The target is an L,D-TPase catalytic domain-containing protein from Alphaproteobacteria, or possibly one domain of it.

Target sequence: MTRDLFPPPAALSRRALVLGTPLLLAACVTNSPPPVVQTLGDPRYGEVVGEPFEVPAVDTSGLDPRLLRQVVDYPSKYPVGTIVVDVPNRYLYLVEKDGKAIRYGVGVGKQGYSYRGWATIKRKEKWPHWTPTPNMIAKQPERYKPYAAGLPGGETNPLGPRALYLYDGDRDTMFRLHGTIEPDTIGTEVSSGCIRLLNQDIIDLYERVPLGTRVIVINN

Starting minibinder sequence: MTADEAIAETEAYLNANLERLDVFQRYMLRLTRRGLRAARRGAGRADYERLREKLREVMEKFIFDPETRRALRAFADQILAVFEEALRRQ

Structure prediction before any mutation:
């Protein structure tokens, strides 16, 4: 399968474009088993069964181990149960007892830089409906306008299996914590959206946090 | 072409074109990469059939431009042939 499997980039742009992957300091906190984690997918990130749509396994061999959910030392001033979103460092912490937190790796979209401060989770959805943003439609209408009515939840939905919706008082901030269909973008700055988690991680977080959970977004 | 070579070319293309591809085109490339990795691990006929059906669904439901759909169908056929060759070697 050479370049013939996929049109050359120039050909794609002409014809079809409108249409053609060591020990980290955090590793000692995880107590991860040696080499099995490096050569096999982490079993916590296997296929999720019992969902109405497929949640495929994540190939964790290409991910920085620091991006996999793990308990870390996290002495903080925030009450137990607080979510801390660290936008610049692309981590999310669920504050636990005894100076600990569960740390999740996140991907941050451009809209994820538009909010900072406190919020409250006032809505949670399994298999949420997705709509492209007005900016996505405006910038690339032939690409996104066909989806203007949105997509129901499903395997191809960019929000993945769960979404948590952040409110400032009664105002929807439009800031979301959600899954992804692009798991290899976790730990990076990506094009659109707010805060992406691996699907297995947003499922885990969703089960841990009730409506009313306080969220502090740190966005320098 | 081997599954390893197809994976590498898919990754190179995806990374070089992240801004030009829409979310569903990127999803198709990630879906094919996942399928090729499964083939490399010795995945069977059932996995092949699931990949074929998923690629068909994405093309039919989310790719509306006829020229784009035609190009993606040709790509999907080439990828499925790599998987099918891997099956024959089992």
């Amino acid at each position: 399968m050479t370049r013939d499997l996929f049109p050359p980039p120039a050909a794609l742009s002409r014809r079809a474009l409108v249409l053609g992957t060591p020990l980290l300091l955090a590793a000692c906190v995880t107590n991860s088993p040696p080499p099995v984690v490096q050569t096999l997918g982490d079993p916590r990130y296997g296929e999720v069964v019992g969902e109405p749509f497929e949640v495929p396994a994540v190939d964790t061999s290409g991910l920085d181990p620091r991006l996999l959910r793990q308990v870390v030392d996290y002495p903080s001033k925030y009450p137990v149960g607080t979510i801390v979103v660290d936008v610049p460092n692309r981590y999310l912490y669920l504050v636990e007892k005894d100076g600990k937190a569960i740390r999740y790796g996140v991907g941050v979209g451009k809209q994820g830089y538009s909010y900072r401060g406190w919020a409250t989770i006032k809505r949670k959805e399994k298999w949420p409906h997705w709509t492209p943003t007005p900016n996505m439609i405006a910038k690339q209408p032939e690409r996104y306008k066909p989806y203007a009515a949105g997509l129901p939840g499903g395997e191809t939905n960019p929000l993945g299996p769960r979404a948590l919706y952040l409110y400032d008082g009664d105002r929807d901030t439009m800031f979301r914590l959600h899954g992804t269909i692009e798991p290899d973008t976790i730990g990076t700055e990506v094009s659109s959206g707010c805060i992406r988690l691996l699907n297995q991680d947003i499922i885990d977080l969703y089960e841990r946090v009730p409506l009313g959970t306080r969220v502090i977004v740190i966005n320098n | 072409m081997t599954a390893d070579e197809a994976i590498a070319e898919t990754e190179a293309y995806l990374n070089a074109n992240l801004e030009r591809l829409d979310v569903f085109q990127r999803y198709m490339l990630r879906l094919t990469r996942r399928g090729l990795r499964a083939a490399r691990r010795g995945a069977g006929r059932a996995d092949y059939e699931r990949l074929r059906e998923k690629l068909r669904e994405v093309m039919e439901k989310f790719i509306f431009d006829p020229e784009t759909r035609r190009a993606l169908r040709a790509f999907a056929d080439q990828i499925l042939a790599v998987f099918e060759e891997a099956l024959r070697r089992q």

Every structure here is a prediction, and every verdict on binding is computed from those structures rather than measured.

## Trial 1

Q: The binder's M1, Y13 and E67 have no steady contact with the target. What does M1R/Y13M/E67H do?

A: Predicted binding is about the same, so the starting design remains the running best. The binder shifts, with M13 resting on target F6 and H67 grazing target D4, while R1 finds no partner. These contacts near the target's N-terminus seem to add little.

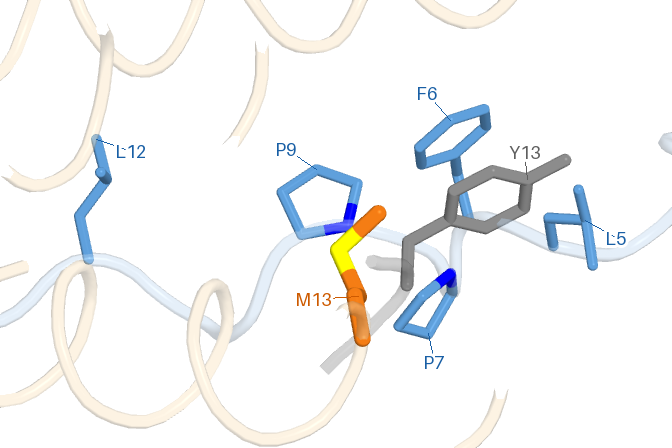
Y13M near target L5, F6, P7, P9 and L12, with the old side chain in gray, the new one in orange and target residues in blue. Throughout, dashed lines are the polar contacts of just the one model drawn; the text goes by what most predictions agree on, which may be fewer bonds.

## Trial 2

Q: R26, in the binder's second helix, forms a salt bridge with target E182. How does R26L fare?

A: It is a far poorer predicted binder and is dropped. No reliable bound arrangement emerges. Leucine is shorter than arginine and uncharged, so the likely cause is the lost pairing with E182.

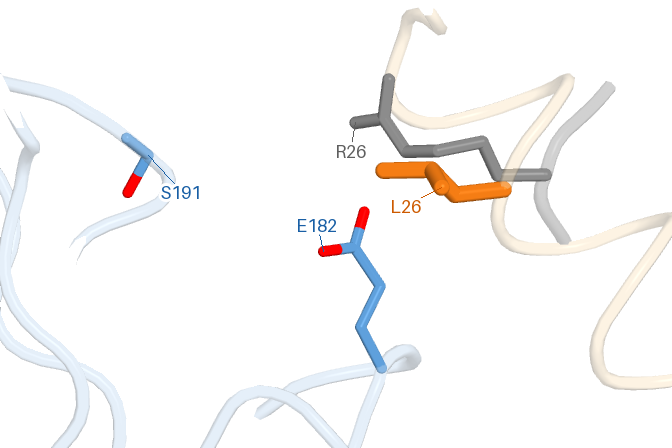
R26L beside target E182 and S191.

## Trial 3

Q: Binder Q25, in helix 2, only brushes target R143, and E67, in helix 4, has no lasting partner. What comes of Q25M/E67I?

A: The pair is predicted to weaken binding sharply, and the model cannot place the binder with confidence. Both substitutions replace polar side chains with hydrophobic ones, but the sparse original contacts do not explain the loss, and neither can be singled out.

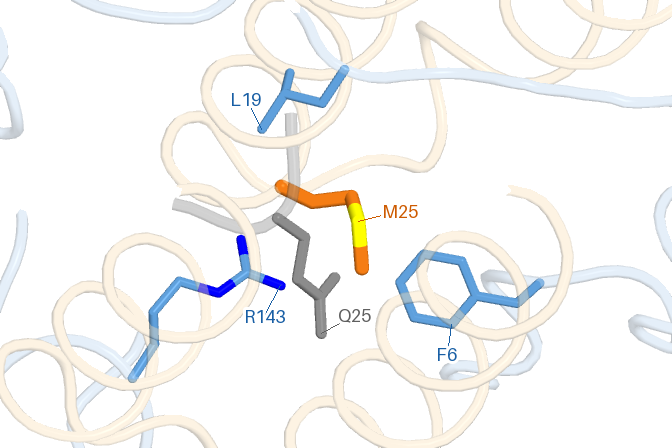
Q25M with target F6, L19 and R143.

## Trial 4

Q: E60, in the binder's third helix, does not steadily touch the target. Does E60G matter?

A: Predicted binding hardly changes, and the running best stays. The binder repositions, but G60 makes no contact either, suggesting that the interface does not need this side chain.

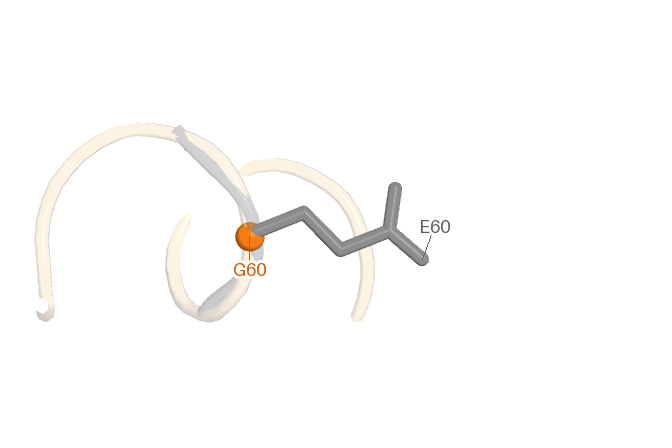
E60G, with the old binder overlaid on the new pose and no target residue close enough to draw.

## Trial 5

Q: Binder D22, in the loop before helix 2, lies against target R143 and Y144 and forms a salt bridge with R143. E67 has no partner. What happens with D22E/E67D?

A: This is a poorer predicted binder, so it is set aside. In a shifted pose, E22 keeps both neighbours but loses the salt bridge. Binder D67 meets target R14, and binder Y13 meets target D4 and L5. Glutamate's extra carbon may misplace the charge, although E67D could also contribute.

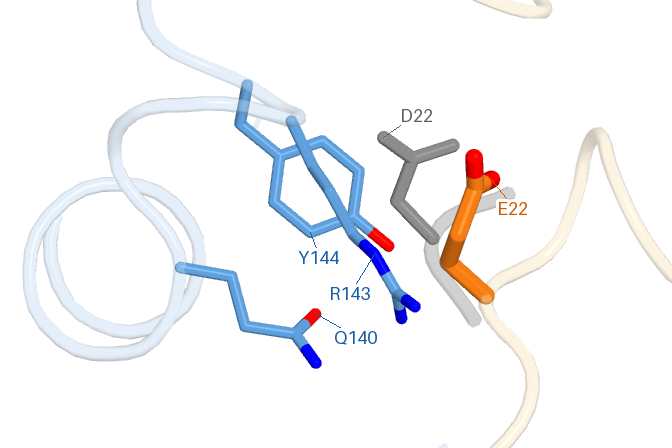
D22E next to target Q140, R143 and Y144.

## Trial 6

Q: Binder R33, in helix 2, forms a salt bridge with target D184, while V58, in helix 3, just reaches target T156. What is the effect of R33I/V58Y?

A: The combination is predicted to strengthen binding and becomes the running best. I33 has no steady contact, and Y58 only skims target F6. As the binder moves, its Y13 and L21 settle on target L5 and F6 respectively. Its V23 gains a backbone hydrogen bond with target Y144, while its R20 loses one with target R143.

The R33 salt bridge appears dispensable, perhaps because binder R30 also pairs with D184 in the starting design. The gain may come from the new placement, and neither substitution can claim it alone.

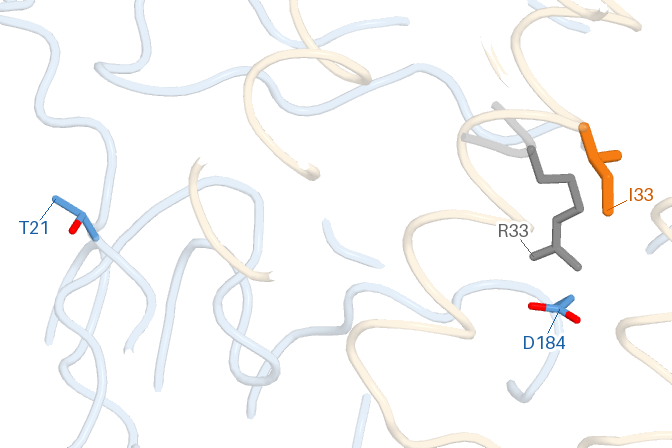
R33I with target T21 and D184.

## Trial 7

Q: In helix 2, binder V23 contacts target Y144, P158 and I181, and Y27 lies on target T156 and I181. I63, in the loop after helix 3, has no steady partner. How does V23I/Y27F/I63P compare?

A: It is a better predicted binder, and all three substitutions carry forward. I23 keeps P158 and I181 but trades Y144 for target E182. F27 adds target E155 to its neighbours, and P63 sits against target P146 and Y147.

The pose adjusts too. Binder R20 and R34 regain their links to target R143 and E155, and binder Y13 hydrogen-bonds to the backbone of target L5, while binder M28 leaves target F6. Closer nonpolar packing and a loop stiffened by proline are plausible reasons, though their shares are unknown.

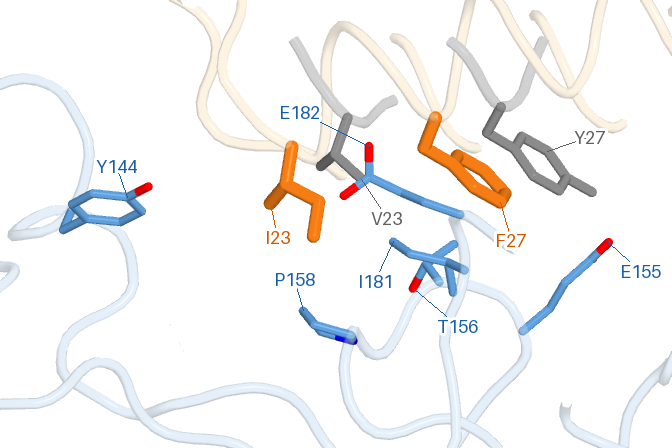
V23I/Y27F among target Y144, E155, T156, P158, I181 and E182.

## Trial 8

Q: Binder D22 is paired with target R143. In helix 4, L72 rests on target F6 and A81 has no regular contact. What does D22K/L72V/A81S bring?

A: Predicted binding falls steeply, and the variant is discarded. It has no dependable pose. Lysine would put a positive charge beside R143, making repulsion a reasonable suspect, but the other substitutions may share the blame.

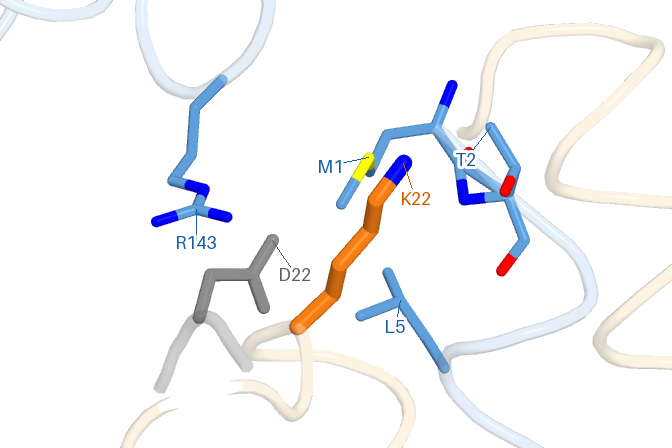
D22K, with the variant overlaid on the earlier design's pose, near target M1, T2, L5 and R143.

## Trial 9

Q: What about D22S alone, at the same binder aspartate that pairs with target R143?

A: It is predicted to weaken binding greatly, leaving the running best in place. The model finds no convincing way to dock it. Serine is small and neutral, so a clash or repulsion is unlikely. Taken with the glutamate and lysine variants, this suggests that the position needs both aspartate's charge and its short reach.

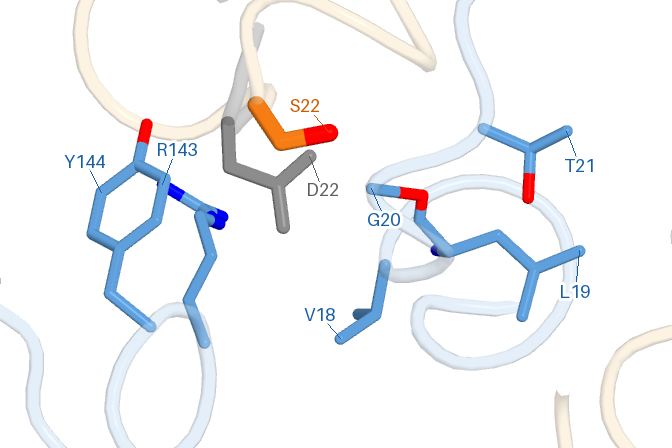
D22S with target V18, L19, G20, T21, R143 and Y144.

## Trial 10

Q: E85, late in the binder's fourth helix, lies against target P22 and L23. Where does E85A lead?

A: Predicted binding stays roughly level, and the substitution is not kept. A85 has no steady contact, and the shifted binder's T68 comes away from target F6. These contacts are probably incidental.

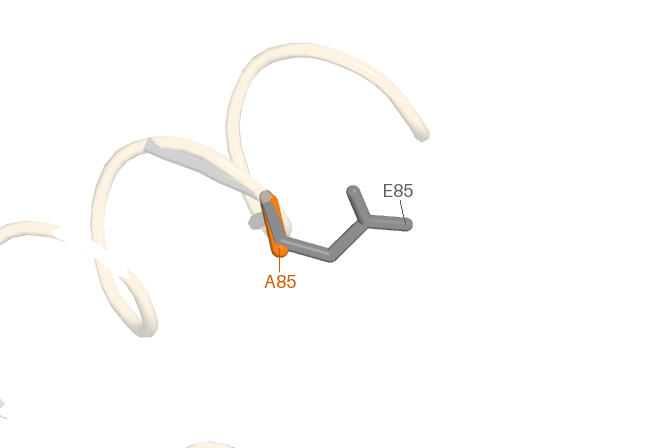
E85A, with the old binder superimposed on the new pose and no target residue near enough to show.

## Trial 11

Q: Binder R20, in helix 1, makes a backbone hydrogen bond with target R143, and L72 touches target F6. How does R20E/L72A turn out?

A: The result is a poorer predicted binder, which is not carried forward. E20 loses the hydrogen bond, while A72 still touches F6. Binder Q25, M28 and L29 pick up target L5, F6 and P7, as binder Y13 loses its bond to L5 and binder L21 leaves F6. A backbone bond does not strictly require arginine, so its loss may reflect the shifted pose, which either substitution could cause.

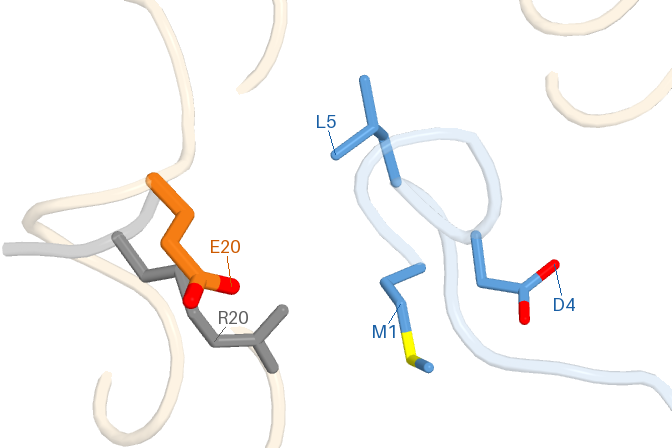
R20E near target M1, D4 and L5.

## Trial 12

Q: Binder L21, in the loop before helix 2, touches target F6. F24 nestles among target W130, Y147, L151 and P158, and E49, in helix 3, has no steady partner. What follows from L21W/F24E/E49F?

A: Together they are predicted to weaken binding severely and are dropped. No trustworthy complex is modelled. F24E is the likeliest cause, since it puts a charge against an aromatic, hydrophobic patch, but it is not tested alone.

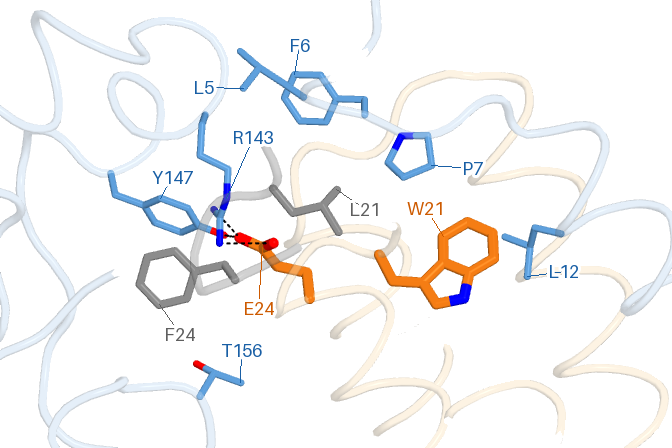
F24E and L21W with target L5, F6, P7, L12, R143, Y147 and T156.

## Trial 13

Q: R30, in the binder's second helix, lies against target E182 and D184 and forms salt bridges with both. What does R30Q change?

A: The variant is a much poorer predicted binder, so R30 stays. The pose moves, and Q30 merely grazes target I181 and E182. Glutamine can donate hydrogen bonds, but it apparently lacks the charge and length that these acids call for.

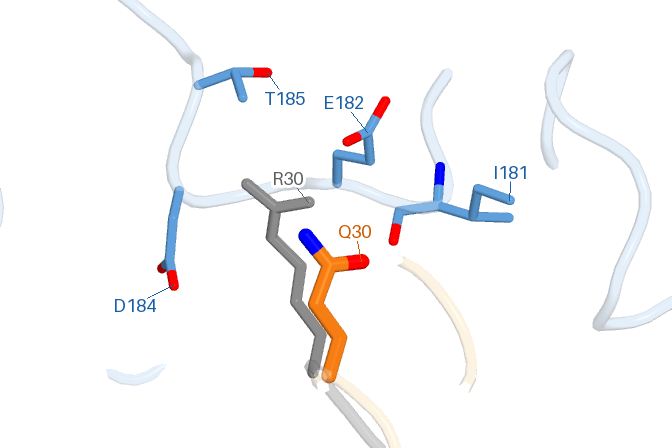
R30Q facing target I181, E182, D184 and T185.

## Trial 14

Q: I79, in the binder's fourth helix, makes no steady contact with the target. What is the outcome of I79G?

A: It is predicted to strengthen binding and gives a new running best. G79 has no contact either. The binder shifts, and its Y13 gives up its interactions with target L5 and F6. The contacts do not explain the gain. Glycine usually destabilizes helices, so this is no general recipe.

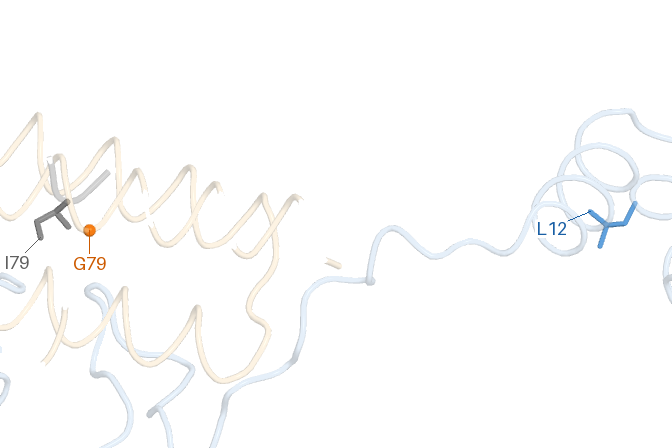
I79G with target L12.

## Trial 15

Q: Binder I23 sits on target P158, I181 and E182. Y58 by now hydrogen-bonds to target E155 and leans on target T156. How does I23V/Y58D perform?

A: Predicted binding is far weaker, and the pair is rejected. V23 keeps the same neighbours, but D58 loses the hydrogen bond and only brushes T156, while binder F27 parts from E155. Valine served at position 23 earlier, so suspicion falls mainly on Y58D, which swaps a ring for a negative charge near acidic E155.

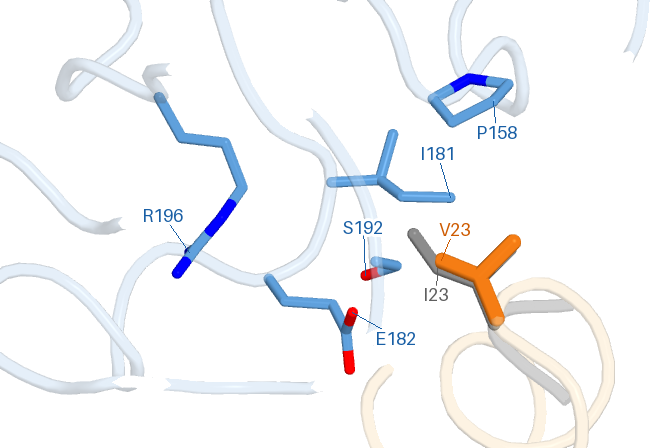
I23V among target P158, I181, E182, S192 and R196.

## Trial 16

Q: Binder Q25 has no steady target contact in the running best. What does Q25L do?

A: It is predicted to weaken binding, so glutamine stays. In the altered pose, binder L25, Y13 and L29 gather on target F6. Binder R50 gains a salt bridge with target E54, while binder K54 stops packing against target E155. A hydrophobic residue here may encourage a less favorable placement, which would also fit the earlier Q25M variant.

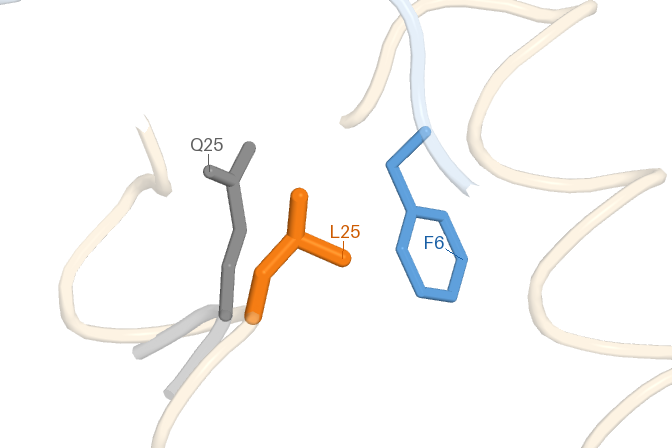
Q25L and target F6, with the old binder overlaid on the new pose.

## Trial 17

Q: Binder I23 contacts target P158, I181 and E182, and R41, further along helix 2, rests on target L40. What happens with I23F/R41I?

A: This is a far poorer predicted binder and is not kept. The binder shifts, with F23 reaching target W130 and keeping P158 but losing I181 and E182. I41 moves to target Q38. Binder F24 loses P158, and binder K61 loses its hydrogen bond to target T156. The bulky ring may crowd F24, though R41I could contribute too.

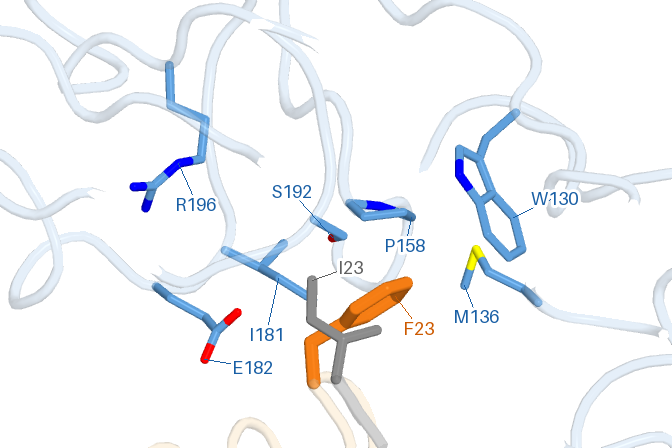
I23F among target W130, M136, P158, I181, E182, S192 and R196.

## What this target wants

The overall best comes from trial 14 and carries V23I/Y27F/R33I/V58Y/I63P/I79G. It is a far better predicted binder than the start, with a confidently modelled interface.

Final sequence: MTADEAIAETEAYLNANLERLDIFQRFMLRLTIRGLRAARRGAGRADYERLREKLREYMEKFPFDPETRRALRAFADQGLAVFEEALRRQ

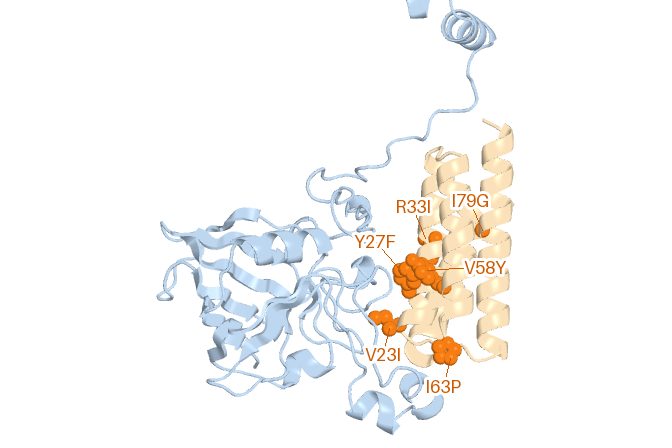
The final complex, with the target in pale blue, the binder in pale orange and side chains that differ from the start as orange spheres.

The predictions favor a binder whose second helix presents a hydrophobic patch to the target's loops. That means a medium, branched side chain at position 23 for target P158 and I181, and phenylalanine at 24 for target W130, Y147, L151 and P158. Binder F27, F62 and P63 extend the packing across target T156, Y147 and P146. The support here comes from contacts and combined substitutions.

Single substitutions speak most clearly for three charged positions. Binder R26 and R30 supply long, positive side chains for target E182 and, in R30's case, D184. Position 22 favors aspartate beside target R143, although the final model shows packing there without the salt bridge. Around target E155 and T156, binder R34, K54, Y58 and K61 provide positive charges and hydrogen bonds.

The predictions argue against neutral replacements at 22, 26 and 30 and a hydrophobic residue at 25. Less certainly, they disfavor acids at 24 and 58 and an aromatic ring at 23. Extra contacts with the target's N-terminal stretch bring no consistent predicted benefit.